Shaping a minibinder for the nucleoid-associated protein THEYE_A1069

How can a small protein hold on to a surface that mixes oily, polar and charged side chains? It has to fit closely enough to displace water while leaving no buried polar group without a partner. Here that surface belongs to THEYE_A1069, a nucleoid-associated protein from Thermodesulfovibrio yellowstonii. All structures and binding effects described here are computed, not measured in a laboratory.

The target sequence is: MSKKMFGEIMRQAQKIQEEIQKKQEEVKKMTVEATSGGGMVTVQANGAGEIVSIKIDREVVNPDDIEMLEDLVLAAVNEAIKRAHELAQSEMAKVSMPFNLPGMPDLSSLFGKL

The starting binder, 74 residues long, is: PEPTAEDAERFAEQLMRQARRRGFFNPQEAALVALILAAMAFDEGGFESRFERLFREFRRLLRRFRRRRRRRRR

The two are predicted to dock like this:
Amino acid sequence: MSKKMFGEIMRQAQKIQEEIQKKQEEVKKMTVEATSGGGMVTVQANGAGEIVSIKIDREVVNPDDIEMLEDLVLAAVNEAIKRAHELAQSEMAKVSMPFNLPGMPDLSSLFGKL
Amino acid sequence: PEPTAEDAERFAEQLMRQARRRGFFNPQEAALVALILAAMAFDEGGFESRFERLFREFRRLLRRFRRRRRRRRR
Repeated sequence: MSKKMFGEIMRQAQKIQEEIQKKQEEVKKMTVEATSGGGMVTVQANGAGEIVSIKIDREVVNPDDIEMLEDLVLAAVNEAIKRAHELAQSEMAKVSMPFNLPGMPDLSSLFGKL
Repeated sequence: PEPTAEDAERFAEQLMRQARRRGFFNPQEAALVALILAAMAFDEGGFESRFERLFREFRRLLRRFRRRRRRRRR
């Protein structure tokens, strides 16, 4: 492979990285929501997997039963994170991949044999 | 100026570092690292040791993240 072809491949890689970063910034501004306890706890996460808000209904705040509150928060947070990852994956799939990828089938086979 | 093997190495390492911090590789980032590694492998001009180190690191990360992403619920 000539140095000219290496440079072309690297330039395409840099362009794709710019598109990936742009999409990641867009996804970070998107949010998903999960609830638990029939809506008593509501959690929002962004596409980067960060929790951006937790809202708890006063009716589930009982000093004599903190374990129930902890369970509801844990459930909502875990579901919000799951949905955030699914959102990020779905949105990132929209980034165009290079159509000049020599050797890519070999790498896909390698991933399968791990 | 033309990209060098050192530029390619830094680029791949940056992508892998970002994935490590997030705890996952998105498929597009993984494909991008694979593209960089393929370019280095096709260039016979002395990239061989860098390619092997980066390839091992890439495989290690992919194996780690595949374990964390597996969900079997049915």

Each round edits the current lead, meaning the best design so far. At first that is the starting binder, which cannot be placed reliably on the target.

What is the expected affinity change for Leu32Met, Phe42Leu and Arg59Phe? A decrease. Two hydrophobic side chains change shape in the binder's second helix, and an aromatic ring replaces a charge in the third. Neither design has a dependable placement, so contacts cannot explain the result, and the edits are dropped.

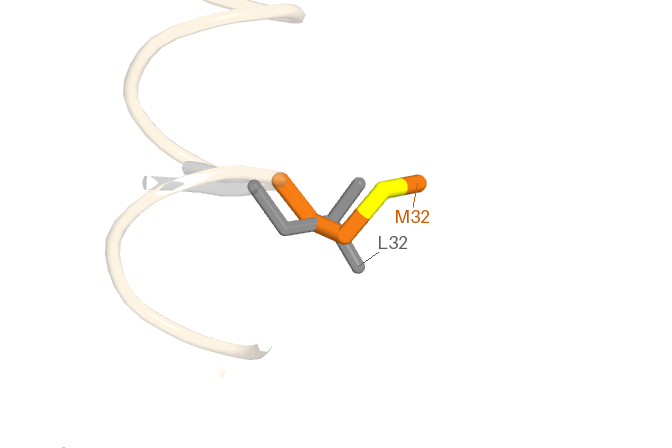
Leu32Met is shown with the old side chain in gray laid onto the pose of the new one in orange; target residues, blue in other close-ups, are too distant to draw. Here and below, any dashes link polar atoms that lie close in one sampled model; only those that persist from model to model count as bonds in the text.

Are Gln18Pro and Arg63Lys predicted to be deleterious to binding? Yes, and neither is kept. Lysine preserves the positive charge in the third helix, whereas proline lacks a backbone hydrogen-bond donor and may disturb the first. With the placement still uncertain, that remains a guess.

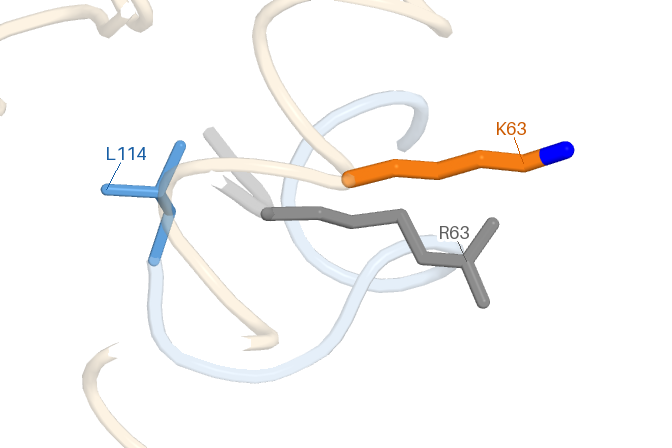
Arg63Lys is shown with target Leu114.

Do Leu35Phe and Phe55Leu leave predicted binding increased, decreased or unchanged? About unchanged, so the starting binder remains the current lead. This variant does take up a definite position: Phe35, in the second helix, lies against target Ile9, Gln12, Ala13, Phe99, Leu101 and Met104, while Leu55, in the third, meets target Phe111. The contacts do not reveal why no gain follows.

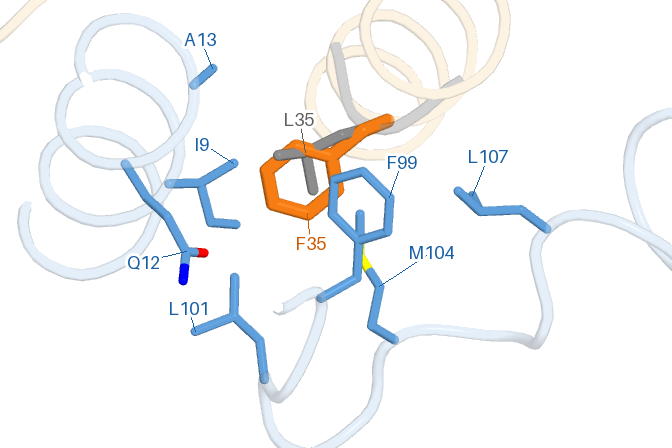
Leu35Phe is shown with target Ile9, Ala13, Phe99, Leu101 and Met104.

What affinity change is expected from Gln28Glu, Glu29Asp and Phe42Ala? A decrease, and the edits are set aside. The second helix gains a negative charge, has a neighboring acidic side chain shortened and loses a ring. Neither design is placed firmly enough to suggest a cause.

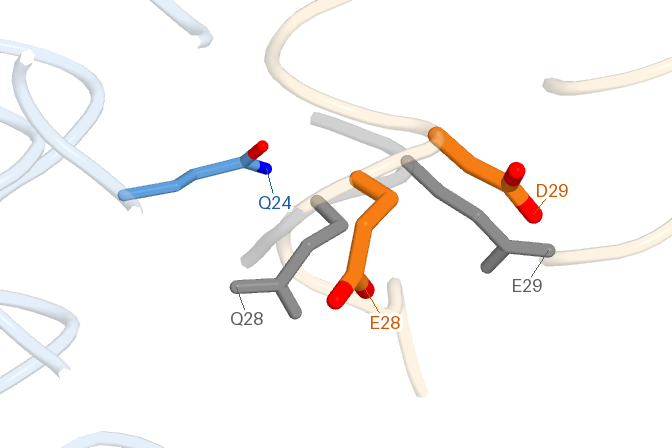
Gln28Glu and Glu29Asp appear with target Gln24, the old binder laid onto the new pose.

Do Ala5Ile, Leu35Phe and Arg72Phe harm modelled binding? No, they help, and this variant becomes the current lead. Where no contact could be trusted before, Ile5 in the first helix rests on target Phe6, and Phe72 in the third on target Ile81. Phe35 settles among target Ile9, Ala13, Phe99, Leu101 and Met104. Burying nonpolar surface on every helix probably anchors the binder, though no single edit can take the credit.

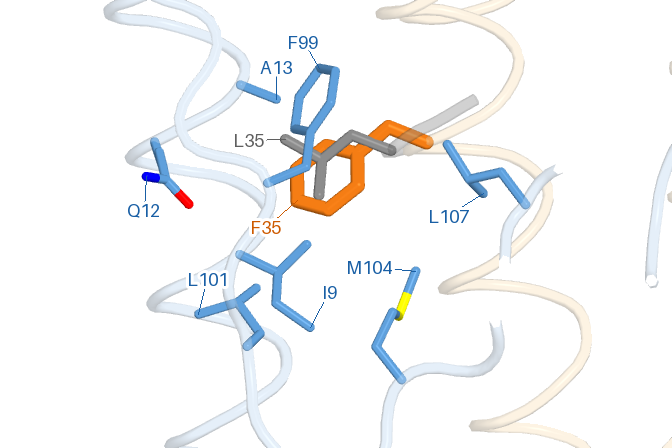
Leu35Phe appears among target Ile9, Ala13, Phe99, Leu101 and Met104.

Is computed binding increased, decreased or unchanged by Asn26Ser and Phe42Ala? Increased, and both edits carry forward. In the loop before the second helix, Asn26 grazes target Ile20, Gln24 and Met92, whereas serine grazes only Gln24. Ala42 keeps the phenylalanine's contact with target Pro105 but gives up Met1. Binder Ala38 also reaches target Pro105, while binder Glu29 leaves target Ile20. Smaller side chains may let the helix reseat, but the contacts offer no clear explanation.

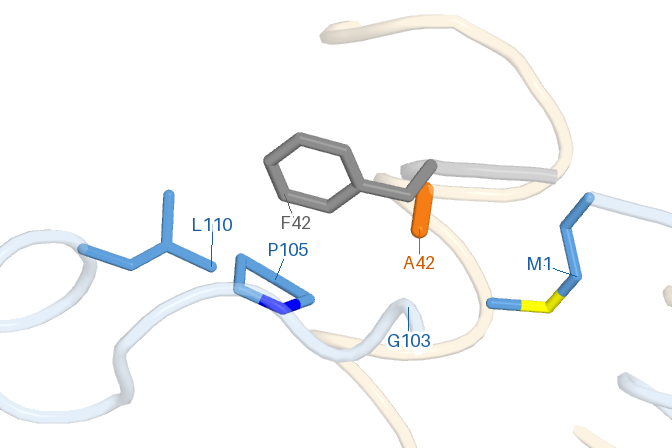
Phe42Ala is shown with target Met1, Gly103, Pro105 and Leu110.

How is affinity expected to change with Gln28Glu, Glu29Pro and Ala31Leu? It falls sharply, and the current lead stands. Early in the second helix, Gln28 lies against target Ile20, Met92 and Met97, Glu29 hydrogen-bonds to target Gln24, and Ala31 touches target Phe99. The variant has no reliable placement. One plausible cost is pressing a charged glutamate at position 28 into oily surroundings.

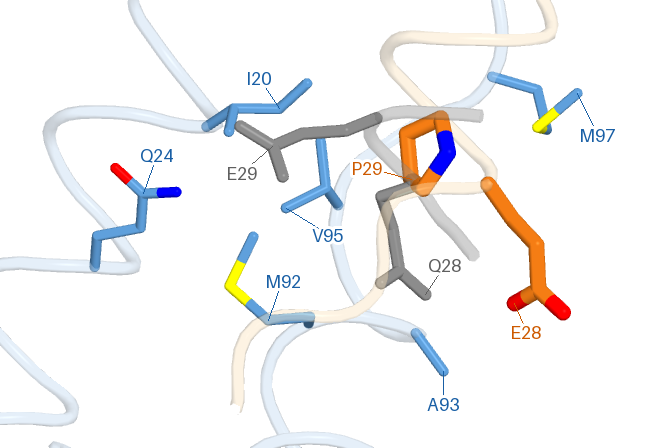
Gln28Glu and Glu29Pro appear with target Ile20, Gln24, Met92 and Met97.

Are Phe11Glu, Leu32Gln and Arg66Pro deleterious to predicted binding? Yes, severely, and they are discarded. In the current lead, Phe11 of the first helix covers target Met10, Ala13, Gln14 and Gln17, and Leu32 covers target Ala13, Ile16, Gln17 and Ile20. Making both polar probably spoils this hydrophobic seam, and the complex becomes uncertain. Arg66 has no lasting target contact, but proline there could bend the third helix.

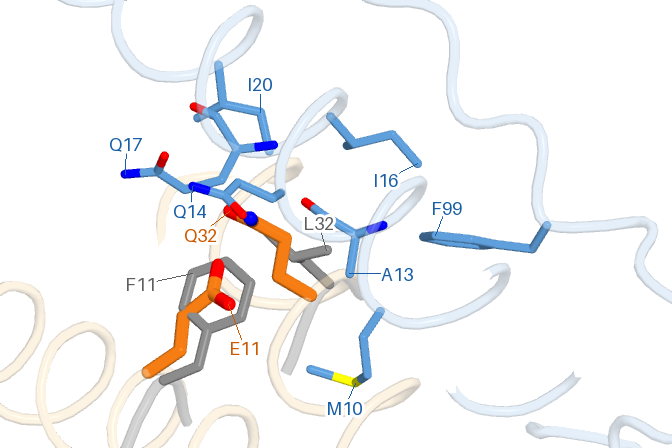
Leu32Gln and Phe11Glu are laid onto the earlier pose beside target Met10, Ala13, Ile16, Gln17 and Ile20.

Do Glu29Pro, Ala31Leu, Leu62Val and Arg68Gln raise, lower or preserve modelled binding? They raise it, and all join the current lead. Pro29 gives up the hydrogen bond and only brushes target Ile20 and Gln24; proline is often tolerated in a helix's first turn. Leu31 exchanges alanine's contact with target Phe99 for light touches on Met97, Phe99 and Leu107. In the third helix, position 62 stays on target Leu114 and position 68 still lacks a regular partner.

Elsewhere, binder Ala8 reaches target Phe6, binder Ser26 reaches target Met92, and the backbone of binder Phe25 hydrogen-bonds to target Gln89. Since Glu29Pro and Ala31Leu are tolerated here, suspicion for their earlier setback falls on Gln28Glu.

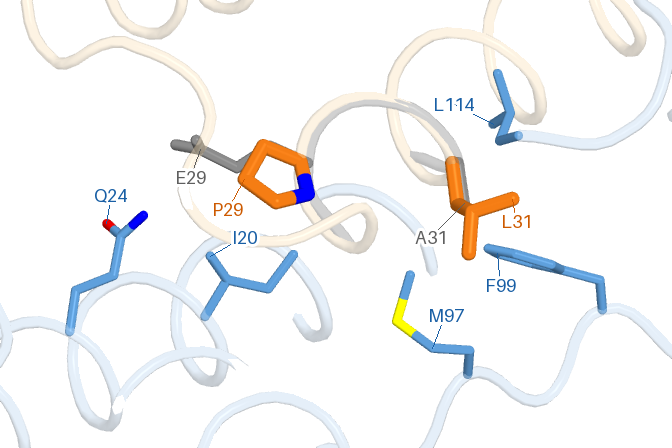
Ala31Leu and Glu29Pro are shown with target Ile20, Gln24, Met97, Phe99 and Leu114.

What is the expected affinity change for Glu2Ser, Phe25His, Phe55Leu and Arg74Tyr? A large decrease, so none is kept. Near the binder's amino terminus, serine cannot replace the salt bridge from Glu2 to target Arg11. Histidine could in principle keep Phe25's backbone bond to target Gln89, while Phe55 has no persistent partner and the terminal Arg74 only skims target Lys82. The lost charge pair may matter, but the variant's position is too doubtful to tell.

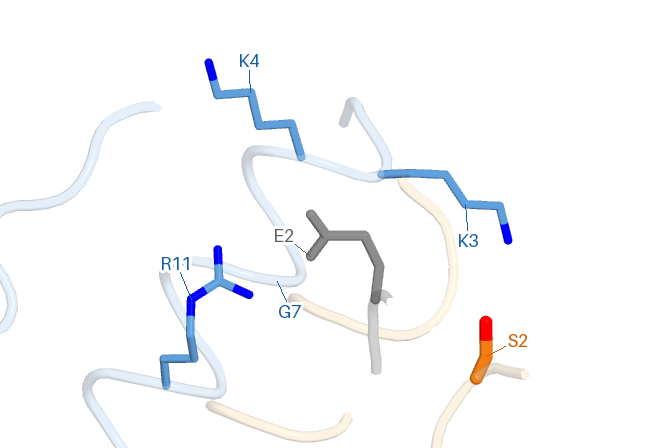
Glu2Ser is laid onto the earlier pose beside target Lys3, Lys4, Gly7 and Arg11.

Are Ala30Leu, Met40Ile and Arg69Glu predicted to hurt binding? No, they are advantageous and are retained. In the third helix, Glu69 hydrogen-bonds to target His85 and Gln89, where arginine finds no stable partner. A carboxylate can accept hydrogen bonds from both, which may contribute to the gain. In the second helix, Leu30 newly grazes target Leu114, and position 40 still brushes target Phe6. Binder Phe25 trades its backbone bond for packing against target Gly49, Ala84 and Ala88.

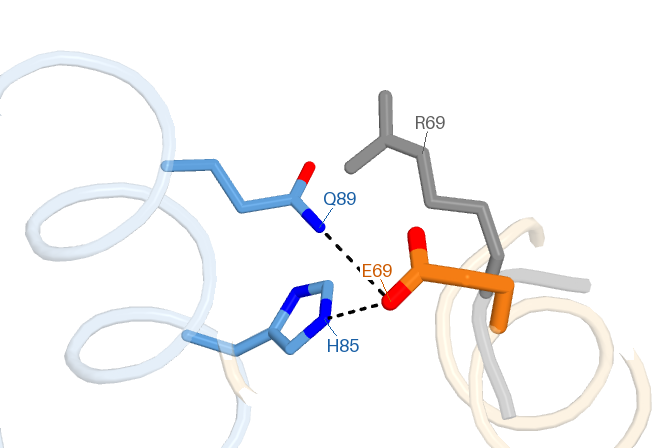
Arg69Glu is shown with target His85 and Gln89.

Is predicted binding stronger, weaker or unchanged with Arg22Val, Phe25Trp, Ala39Pro and Phe58Tyr? Much weaker, and the current lead stays. Its loop places Arg22 on target Gln24 and Phe25 against target Ala48, Gly49, Ala84, His85 and Ala88. Its Ala39 touches target Phe6 and Met104, and its Phe58 meets target Phe111. The variant cannot be positioned with confidence. Tryptophan may be too bulky, proline may break the second helix, or tyrosine may bury an unpaired hydroxyl.

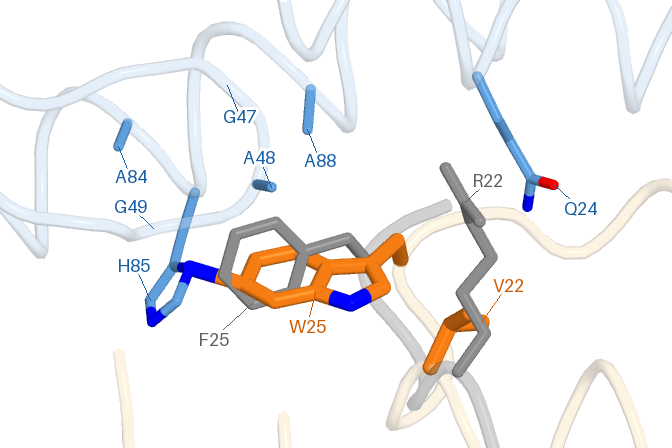
Phe25Trp and Arg22Val appear with target Gln24, Ala48, Gly49, Ala84, His85 and Ala88.

What should Thr4Met, Phe58Gly and Glu69Thr do to computed affinity? They lower it greatly and are dropped. Gly58 loses the ring's contact with target Phe111 and may loosen the third helix. Thr69 touches target His85 but lacks glutamate's hydrogen bonds, and position 4 moves from the edge of target Phe6 to Lys3. The binder shifts, bringing its Phe24 onto target Ala48 but pulling its Pro3 off target Gly7 and Met10 and its Arg22 off target Gln24.

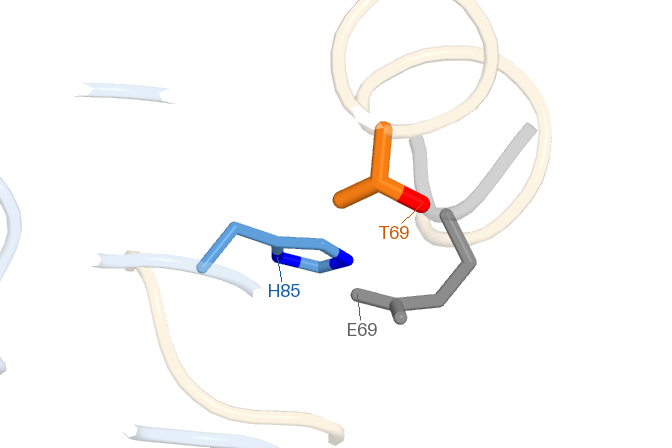
Glu69Thr appears with target His85, the old binder laid onto the new pose.

Are Phe25Ile, Leu32Ala and Gln68His deleterious to modelled binding? Yes, strongly, and the current lead is unchanged. No trustworthy complex emerges. Alanine is probably too short to replace Leu32 against target Ala13, Ile16, Gln17 and Ile20, and branched isoleucine may fit poorly where the flat Phe25 lies beside target Gly49 and Ala84. Gln68 has no consistent contact to lose.

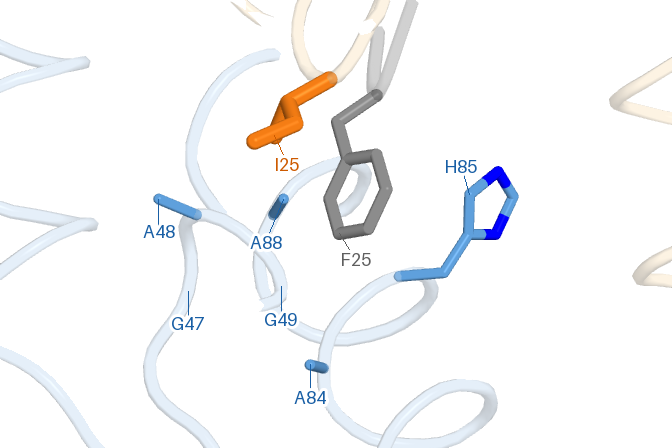
Phe25Ile is laid onto the earlier pose beside target Gly47, Ala48, Gly49, Ala84, His85 and Ala88.

Do Gln28Ile, Ala34Trp, Phe58Ile and Val62Phe leave predicted binding increased, decreased or unchanged? Greatly decreased, so they are left behind. Ile28 keeps target Ile20 and Met97 but swaps Met92 for Val95. Trp34 adds target Leu114 to alanine's contact with Phe111, and Phe62 stays on target Leu114, but Ile58 loses target Phe111. The binder's loop also slips from target Gln24, Ala48 and Gly49. The new rings may crowd one patch and pry the binder away elsewhere.

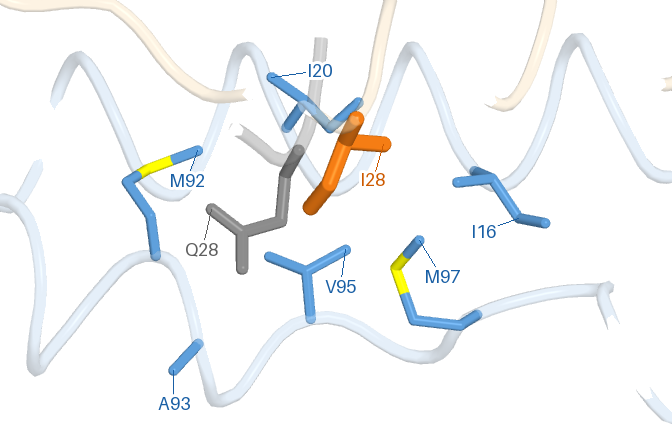
Gln28Ile is shown with target Ile20, Met92, Val95 and Met97.

What affinity change is expected from Pro27Arg, Ala34Leu and Asp43Ala? An increase, and these second-helix edits enter the current lead. Where Ala34 reaches only target Phe111, leucine also meets Leu107, Leu110 and Leu114, plausibly filling an oily hollow. Arg27 leans on target Phe111, replacing proline's faint contacts with Gln89 and Leu114. Ala43 stays against target Phe6 without aspartate's charge. Meanwhile binder Phe24 moves onto target Ala48, Gly49 and Ile81, as binder Phe25 leaves that patch. Any of these changes could contribute.

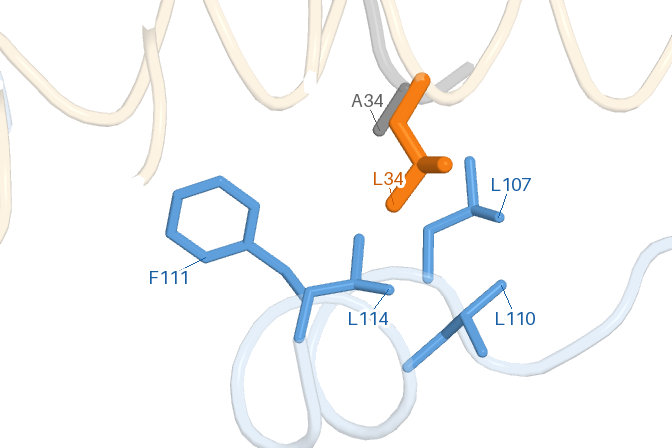
Ala34Leu is shown with target Leu107, Leu110, Phe111 and Leu114.

Are Arg27Ala, Ile40Tyr and Phe72Val predicted to be deleterious to binding? Yes, by a wide margin, and they are not adopted. Position 27 still touches target Phe111, and position 40 still grazes target Phe6. Val72, however, reaches only target His85, where phenylalanine also covers Ile81 and Lys82. Binder Phe24 leaves target Ile81 too, yielding target Ala48 and Gly49 to binder Phe25. A large ring at position 72 may therefore help hold this end of the interface together.

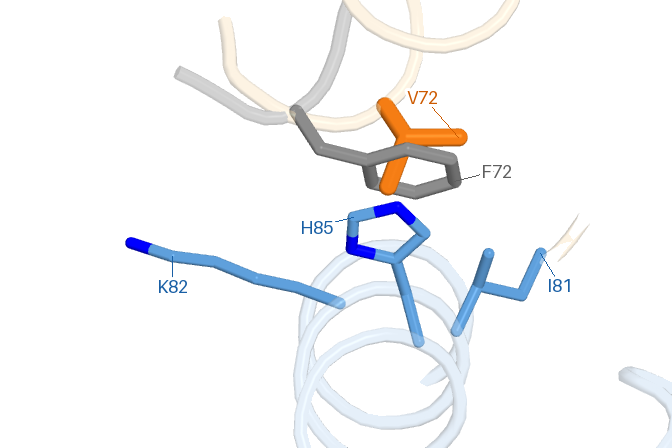
Phe72Val is shown with target Ile81, Lys82 and His85.

Which design comes out best overall? The one from the round that adds Pro27Arg, Ala34Leu and Asp43Ala, which is predicted to bind far better than the starting binder.

Its sequence is: PEPTIEDAERFAEQLMRQARRRGFFSRQPLLLVLFILAAIAAAEGGFESRFERLFREFRRLVRRFRRQERRFRR

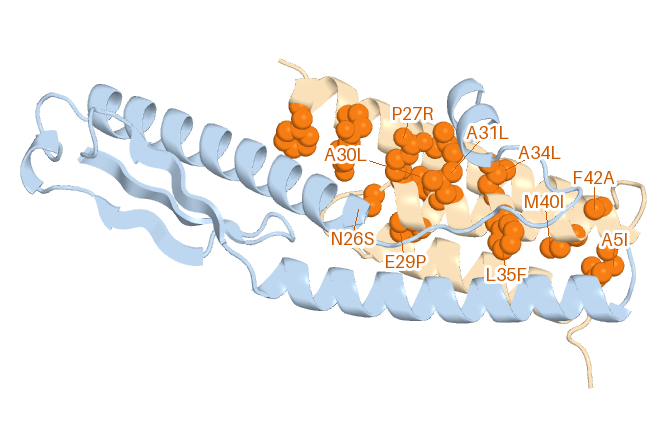
The final complex shows the target in pale blue and the binder in pale orange, with side chains that differ from the start as orange spheres.

What does this target want from a binder? The predictions favor a broad hydrophobic face, although the grouped edits leave each position's share an inference. Binder Phe11, Leu32 and Ile36 line the target helix from Met10 to Ile20, and binder Phe35 bridges target Ile9 and Ala13 to Phe99 and Met104. Binder Ile5 and the alanines at 8, 39 and 43 surround target Phe6. Leucine at binder position 34 and phenylalanine at 58 suit the patch around target Phe111, while rings at binder positions 24 and 72 cover the region around target Ile81 and His85.

The favored polar links join binder Glu2 to target Arg11, binder Glu69 to target His85, the backbone of binder Phe25 to target Gln89, and binder Arg66 to the backbone at the target's carboxyl end. The predictions disfavor variants with a negative charge at binder position 28, a small or polar residue at 32, replacements for the phenylalanines at 11, 25, 58 or 72, bulky rings at both 34 and 62, or proline beyond the first turn of a helix.